The target is the large ribosomal subunit protein bL21 from Fokinia.

Target sequence: MFAVISEGAKQYLVSLGSVIKIERVNQNVGEKFECSNVIICSDGNESSMRKGKVVCEVTEHAKDDKILIFKKRRRHTYRRLRGHRQCVSFVKVVDIVLH

Starting binder, a minibinder of 81 residues: GEELEAEIAALRRERAEIRKLLRNTRRSVRRYKRKVRRAKRRGASKKEIESLEEMLEMNKIMERVTKQALREVEEALAELQ

In silico complex, binder last:
């Protein structure tokens, strides 16, 4: 069972048990939610490509340890872009249902 | 070590599953391209053609995302080997 979901402008190929990092969701750890943007689902067979549902369970909320550093500022117009940590959620795919 | 070997084996299994999905998705894309072409030739309704084109687009998205997933697994394997 596979699905393509769209979360936070990214697309993910997922299967049962997949853990993905997405933009922070409002659900608490352990809560389940239905992904709102399921593009296509499949059981892996050619004829099974169709719409479906993907149910995820929140495993963790965290901040992403990513630092975006641009080149050094010029003397007068020098600009340093500081990375900031994004609020993220780790979610586990617990069900994929073909329609 | 034993943990590294298990990780490599798991990635190889994932690669095999993704390769199978990619083959089947490509077949589905070709099938829907033919369905769209045939529907247009026979003068099918606008609604029917739009439905087939939607299915084709969904399958193309699956193909693109599946190819990217395969590249990522192959890169992970290359780093471990």
């Amino acid at each position: 069972m596979f699905a393509v979901i769209s979360e936070g402008a990214k697309q993910y190929l997922v299967s049962l048990g997949s853990v993905i990092k997405i933009e922070r969701v409002n659900q608490n750890v352990g809560e389940k939610f239905e992904c709102s943007n399921v593009i296509i689902c499949s059981d892996g067979n050619e004829s099974s490509m169709r719409k479906g549902k993907v149910v995820c369970e929140v495993t963790e909320h965290a901040k992403d340890d990513k630092i975006l550093i641009f080149k050094k500022r010029r003397r007068h117009t020098y600009r340093r872009l500081r990375g900031h940590r994004q609020c993220v959620s780790f979610v586990k795919v617990v069900d994929i249902v073909l329609h | 070590g034993e943990e590294l070997e298990a990780e490599i084996a798991a990635l190889r299994r994932e690669r095999a599953e993704i390769r199978k999905l990619l083959r089947n998705t490509r077949r589905s894309v070709r099938r829907y391209k033919r369905k769209v072409r045939r529907a247009k030739r026979r003068g099918a309704s606008k609604k029917e053609i739009e439905s087939l084109e939607e299915m084709l687009e969904m399958n193309k998205i699956m193909e693109r995302v599946t190819k990217q997933a395969l590249r990522e697994v192959e890169e992970a394997l290359a780093e471990l080997q």

Every structure here is modeled, and every verdict on binding is a prediction drawn from the modeled interface; nothing has been measured.

Round 1 pairs two mutations on the binder's second helix, N59D and V65I. In the incumbent, N59 lies against the target's M49, while V65 sits among the target's V4, Q11, Y12 and L13. In the N59D, V65I variant, the bond with the target is predicted to be far weaker than in the incumbent, which stays. The model finds no reliable placement for this variant, so its new contacts can't be read. One possible reason is charge: D59 brings an acid toward a target loop that already carries E46. The pair doesn't show how much V65I adds.

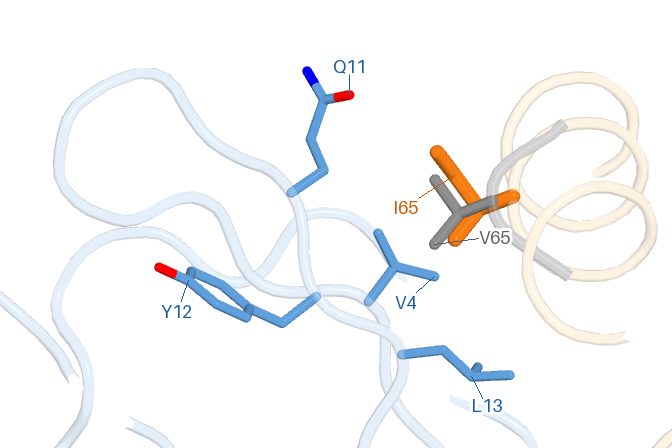
Close-up of V65I with the target's V4, Q11, Y12 and L13; the old side chain is gray, the new one orange and the target's residues blue. Dashes in these pictures mark polar contacts in a single prediction; the description keeps to bonds found in a majority of the models.

Round 2 makes four mutations: E17R and S28Q on the first helix, N59S and A69L on the second. E17 only grazes the target's F2, and S28 only grazes E46 and M49. N59 rests on M49, and the small A69 on L13. Against the incumbent, this variant is predicted to lose heavily on affinity, and it is dropped. Again no dependable pose emerges. N59S shortens a side chain that was in contact, but with four changes at once the loss can't be assigned to any of them.

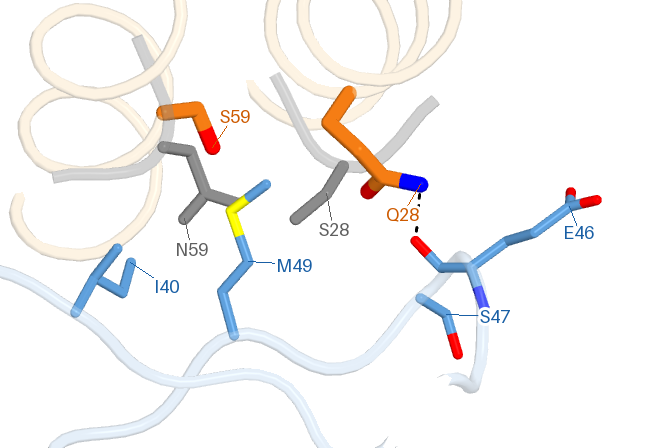
Close-up of S28Q and N59S with the target's I40, E46, S47 and M49.

Round 3 also makes four: E17Q and L21S on the first helix, M55A and T66S on the second. L21 is the best placed of these residues, set against the target's F2 and L13. The others have only slight contact: E17 with F2, M55 with M49, T66 with L13. The predicted outcome of E17Q, L21S, M55A and T66S is a large loss of binding to the target, so the incumbent stands. The model offers no trustworthy pose. L21S probably hurts, since it puts a small polar group where a greasy one faced F2 and L13, though the round doesn't isolate it.

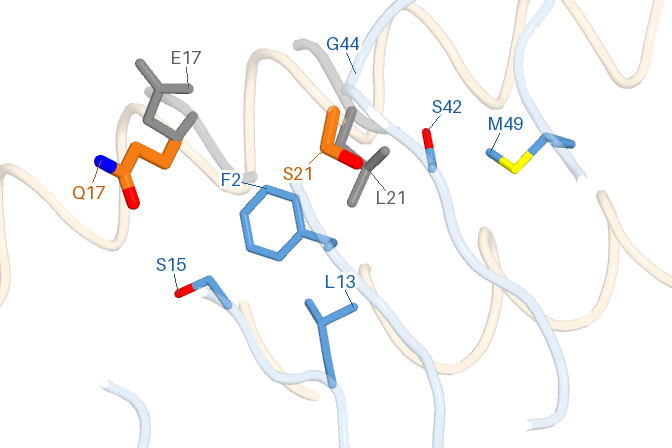
Close-up of L21S and E17Q with the target's F2, L13, S15, S42, G44 and M49.

Round 4 returns to the second helix with N59P and M62F. N59 still rests on M49, and M62 fills a space between the target's V4, I40 and M49. The variant is built from the incumbent and, toward the target, is predicted to be the weaker binder; it isn't carried forward. Yet its contacts grow. F62 reaches V4, L13, I40, S42 and M49, P59 keeps M49, L21 adds G44, T25 adds M49, and S28 hydrogen-bonds to the backbone of E46. Only M58's contact with K51 goes. The contacts therefore don't explain the loss. A likely suspect is P59, because proline fits poorly inside a helix.

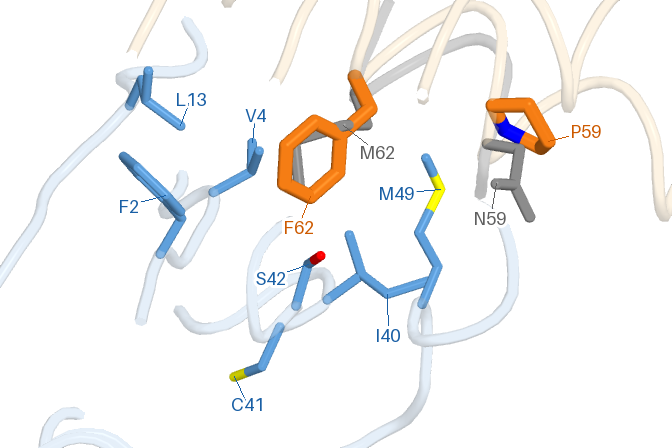
Close-up of M62F and N59P with the target's F2, V4, L13, I40, C41, S42 and M49.

Round 5 tries E17Y and N24F, both on the first helix. E17 has its slight touch on F2. N24 does more: its side chain hydrogen-bonds to the backbone of the target's G44 and lies against E46. In the E17Y, N24F variant, the bond with the target is predicted to be far weaker than in the incumbent, which is kept. There is no reliable pose to inspect. N24F likely costs something, since phenylalanine's side chain can't replace asparagine's hydrogen bond, but E17Y may share the blame.

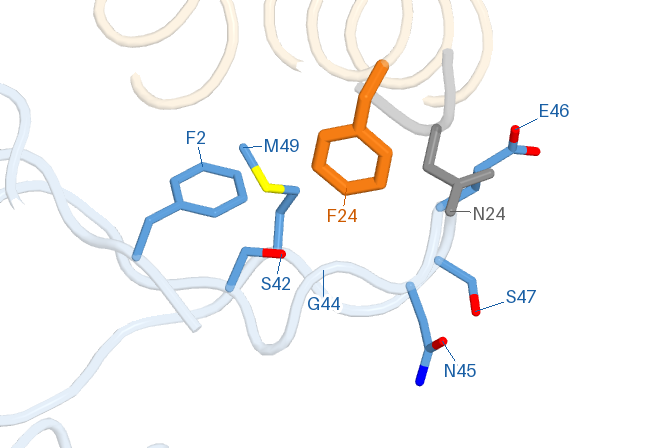
Close-up of N24F with the target's F2, S42, G44, N45, E46, S47 and M49.

Round 6 combines E17R on the first helix with I61T on the second. E17 grazes F2, and I61 sits against the target's I39. Against the incumbent, the E17R, I61T variant is predicted to win on affinity, and it becomes the new incumbent. R17 now lies properly against F2, and T61 keeps its contact with I39. The longer arginine side chain may account for the fuller contact at F2. How the gain divides between the two mutations is unknown.

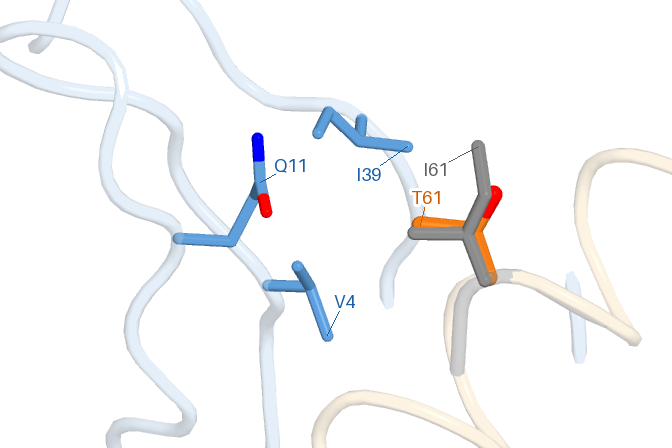
Close-up of I61T with the target's V4, Q11 and I39.

Round 7 builds on that design with K40R and A69R. K40, late in the first helix, touches nothing on the target; A69, on the second, rests on L13. The predicted outcome of K40R and A69R is a gain in binding to the target, and the variant takes over as the incumbent. R40 still makes no contact, and R69 stays on L13. The listed contacts hardly change, so they don't explain the gain. The long carbon chain of R69 may cover L13 better than alanine did.

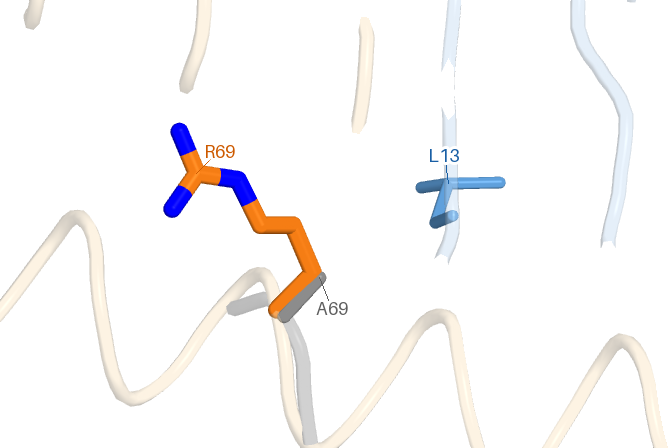
Close-up of A69R with the target's L13.

Round 8 trims two neighbors on the second helix, V65A and T66G. V65 touches V4, Q11, Y12 and L13, and T66 touches L13. The variant is built from the incumbent and, toward the target, is predicted to be the weaker binder, so it is set aside. A65 keeps only V4 and L13, G66 has little more than a brush with L13, and R64 loses its hydrogen bond to Q11. New contacts appear elsewhere: I18 on L13, T25 on M49, and a salt bridge from R27 to E46. They evidently don't make up the difference. Less greasy surface against V4 and L13 is the probable reason.

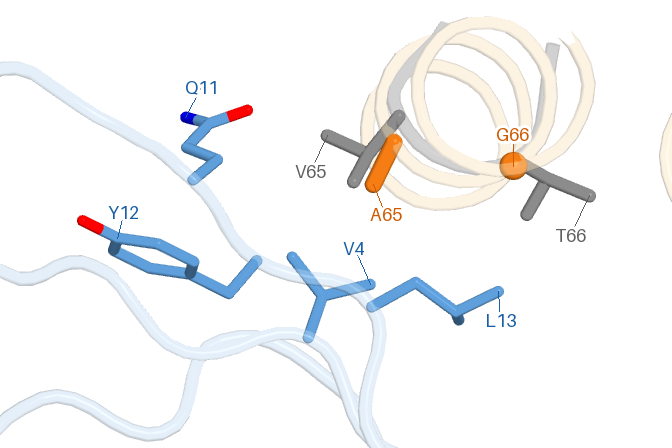
Close-up of V65A and T66G with the target's V4, Q11, Y12 and L13.

Round 9 takes S28G on the first helix together with K46Q at the start of the second. S28 has light contact with E46 and M49, and K46 has none. In the S28G, K46Q variant, the bond with the target is predicted to be about as strong as in the incumbent, which therefore remains. G28 still grazes E46, and Q46 touches nothing. T61 moves from I39 to I40, M62 gains M49, and R27 loses its contact with E46. S28 had little contact to give up, which fits the small effect.

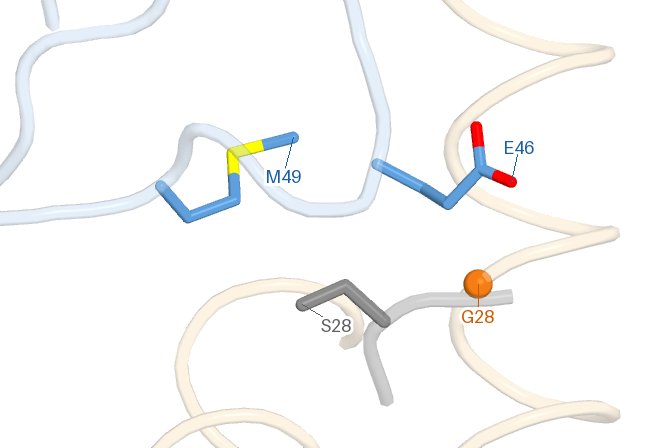
Close-up of S28G with the target's E46 and M49.

Round 10 puts an aromatic ring on the second helix with M58F and reverses a charge with K67E. M58 lies against the target's I40 and K51; K67 is clear of the target. Against the incumbent, the M58F, K67E variant is predicted to lose on affinity, and it goes no further. F58 keeps I40 and K51 and even adds I39, while E67 touches nothing. The contacts give no reason for the loss, and neither mutation can be singled out.

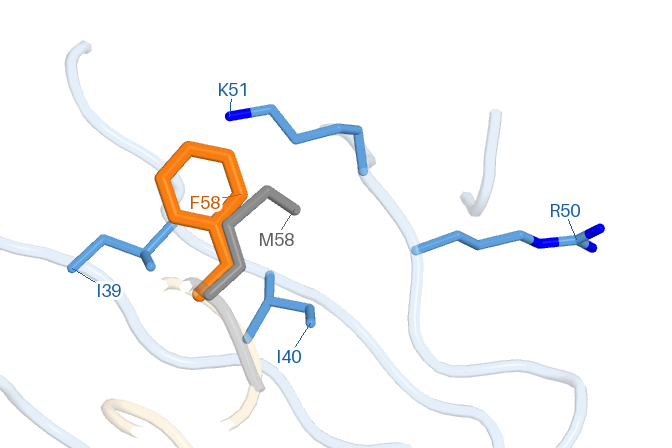
Close-up of M58F with the target's I39, I40, R50 and K51.

Round 11 is a larger change: L21F, N24L and R27F on the first helix, E54Y on the second. L21 sits on F2 and L13. N24 hydrogen-bonds to the backbone of G44 and lies beside N45 and E46. R27 rests on E46, and E54 just reaches K51. The predicted outcome of L21F, N24L, R27F and E54Y is a loss of binding to the target, so the incumbent holds. F21 leaves L13 for S42 and M49 while keeping F2. L24 touches G44 and E46 without the hydrogen bond, F27 still rests on E46, and Y54 has no contact. M62 gains C41 and M49, but M58 loses K51. Swapping polar and charged groups for greasy ones beside E46 is a plausible cause, with L21F mixed in.

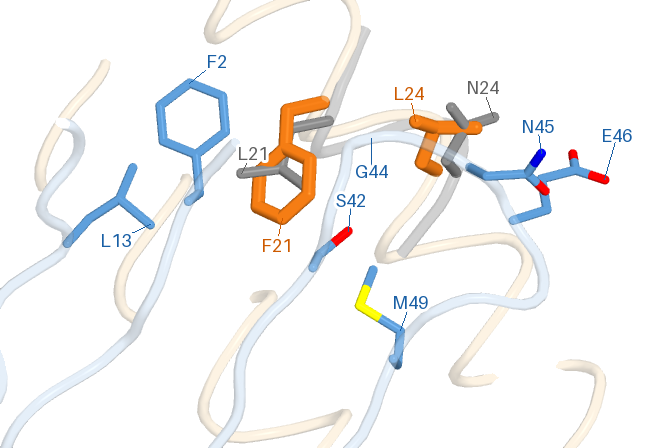
Close-up of L21F and N24L with the target's F2, L13, S42, G44, N45, E46 and M49.

Round 12 joins M58F to V65A. M58 touches I40 and K51; V65 touches V4, Q11, Y12 and L13. The variant is built from the incumbent and, toward the target, is predicted to be by far the weaker binder. It is discarded. F58 reaches I39, I40 and K51, but A65 holds only V4, and R64 again loses its hydrogen bond to Q11. T25, N59 and M62 all pick up M49. As in round 8, the smaller side chain at 65 probably leaves too little contact with the target.

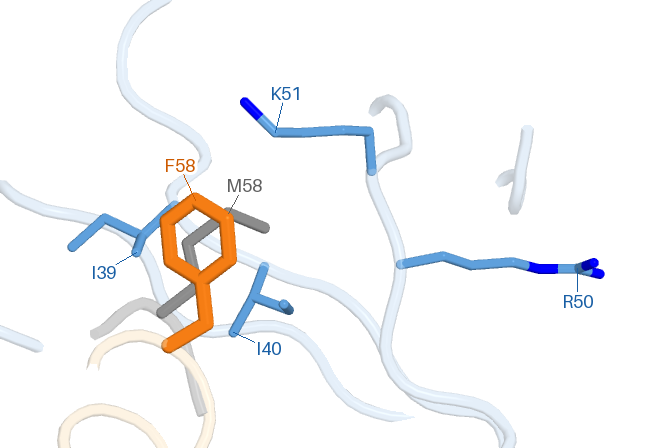
Close-up of M58F with the target's I39, I40, R50 and K51.

Round 13 has M58F again, now with E79A near the end of the second helix. M58 is on I40 and K51, and E79 is away from the target. In the M58F, E79A variant, the bond with the target is predicted to be far weaker than in the incumbent, which keeps its place. F58 holds the same two residues, I40 and K51, and A79 touches nothing. Nothing in the contacts accounts for so large a drop.

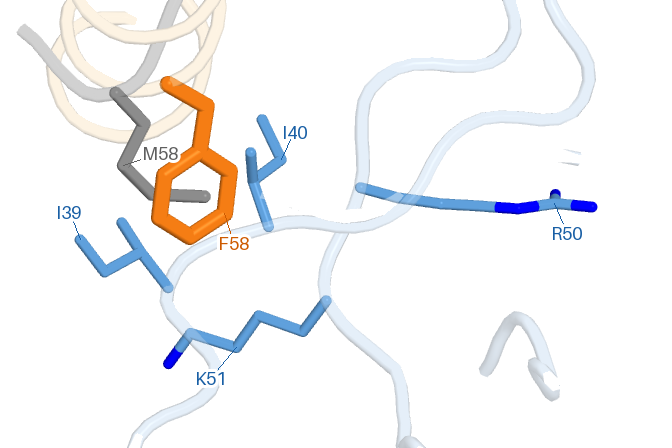
Close-up of M58F with the target's I39, I40, R50 and K51.

Round 14 sets M58F beside S28G, K33R and E63H. M58 still lies on I40 and K51, S28 grazes E46 and M49, and K33 and E63 have no target contact. Against the incumbent, this variant is predicted to win on affinity, and it becomes the new incumbent. F58 now meets I40, M49 and R50 instead of K51. G28 grazes E46, while R33 and H63 remain clear of the target. R17 gains a hydrogen bond to S15, L21 gains G44, and R27 forms a salt bridge with E46. N24 gives up N45 and E46, and T61 gives up I39. The ring's new place against M49 and R50 may help, but the four mutations aren't separated.

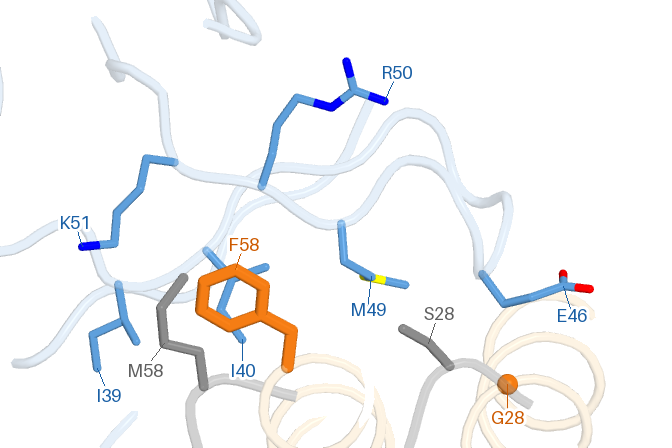
Close-up of M58F and S28G with the target's I39, I40, E46, M49, R50 and K51.

Round 15 tests R17E and N59F on this design. R17 lies on F2 and hydrogen-bonds to S15. N59's side chain hydrogen-bonds to the backbone of E46 and touches E46 and M49. The predicted outcome of R17E and N59F is a large loss of binding to the target, and the incumbent is retained. E17 only skims F2, and F59 keeps E46 and M49 without the hydrogen bond. L21 loses G44, M55 loses S47, and F58 loses R50. N24 regains E46, R31 hydrogen-bonds to the backbone of E46, and V65 touches Y12. The two lost hydrogen bonds are a likely part of the cause.

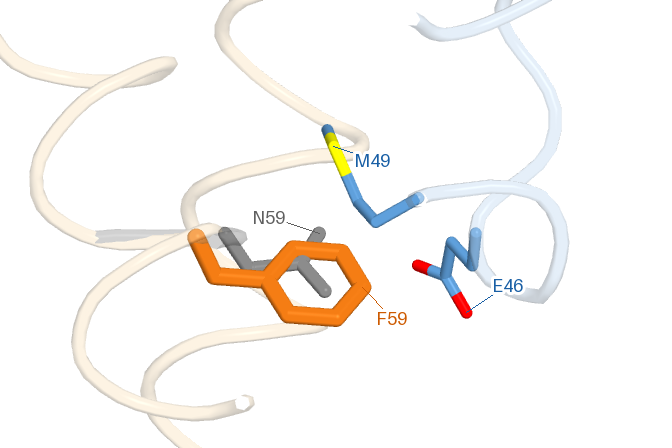
Close-up of N59F with the target's E46 and M49.

Round 16 changes the first residue, G1S, in a loop, and T66G on the second helix. G1 is far from the target, and T66 rests on L13. The variant is built from the incumbent and, toward the target, is predicted to be neither stronger nor weaker, so nothing is carried forward. S1 touches nothing, G66 keeps only a trace of contact with L13, and V65 picks up Y12. The contact from T66 seems to be one the interface can spare.

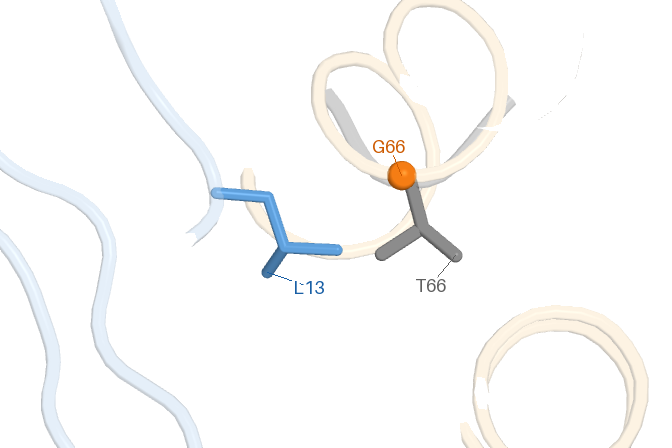
Close-up of T66G with the target's L13.

Round 17 makes two conservative swaps away from the target, R12K on the first helix and L77I on the second. Neither old residue touches it. In the R12K, L77I variant, the bond with the target is predicted to be about as strong as in the incumbent, which stays. K12 and I77 make no contact either, though R17 loses its hydrogen bond to S15. Both swaps keep the character of the side chain, which fits the lack of change.

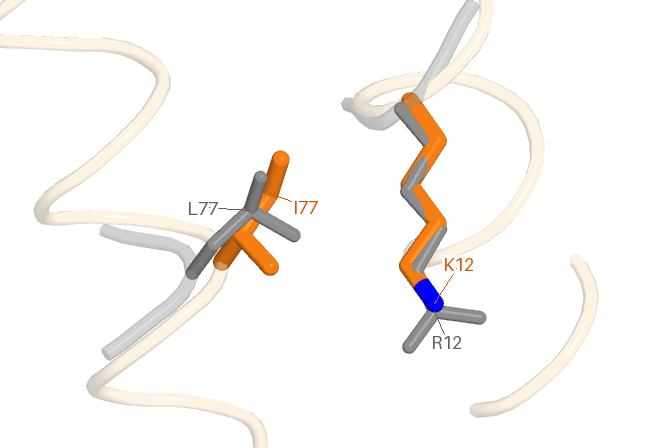
Close-up of R12K and L77I; no target residue is close enough to be drawn.

The best design overall is the incumbent from round 14, predicted to bind far better than the start. It carries E17R, S28G, K33R, K40R, M58F, I61T, E63H and A69R.

Final binder: GEELEAEIAALRRERARIRKLLRNTRRGVRRYRRKVRRARRRGASKKEIESLEEMLEFNKTMHRVTKQRLREVEEALAELQ

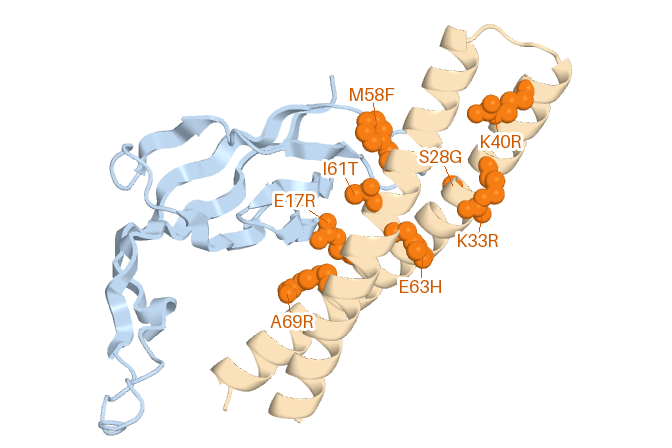
The whole final complex, with the target pale blue, the binder pale orange and the side chains that differ from the start shown as orange spheres.

What the predictions favor is a greasy center with polar and positive groups around it. At the center, L21 covers F2 and L13, V65 covers V4 and L13, and M62 covers V4, I40 and M49. Keep their size and greasiness: V65A appears in two losing variants, and T66G, its partner in one of them, costs nothing noticeable in round 16. L21S, L21F, V65I and M62F also lose, but always in company.

Around the target's G44 and E46, the predictions favor side chains that can hydrogen-bond or carry positive charge. N24 bonds to the backbone of G44, N59 to that of E46, and R27 and R31 pair with the acid of E46. Every replacement tried at N24 (F, L) and N59 (D, S, P, F) sits in a losing variant, though none was tried alone. R27F loses too, in a group of four.

Arginine suits position 17, beside F2 and S15, and position 69, on L13. Both arrive in winning pairs, although E17R also appears in the losing set of round 2. Position 61 accepts threonine, and position 28 accepts glycine.

Position 58 needs the most caution. M58F loses in three variants and wins only with S28G, K33R and E63H, so it is best treated as dependent on its surroundings. Avoid shrinking the greasy center, placing an acid at 17 or 59, or giving up the polar groups that face G44 and E46.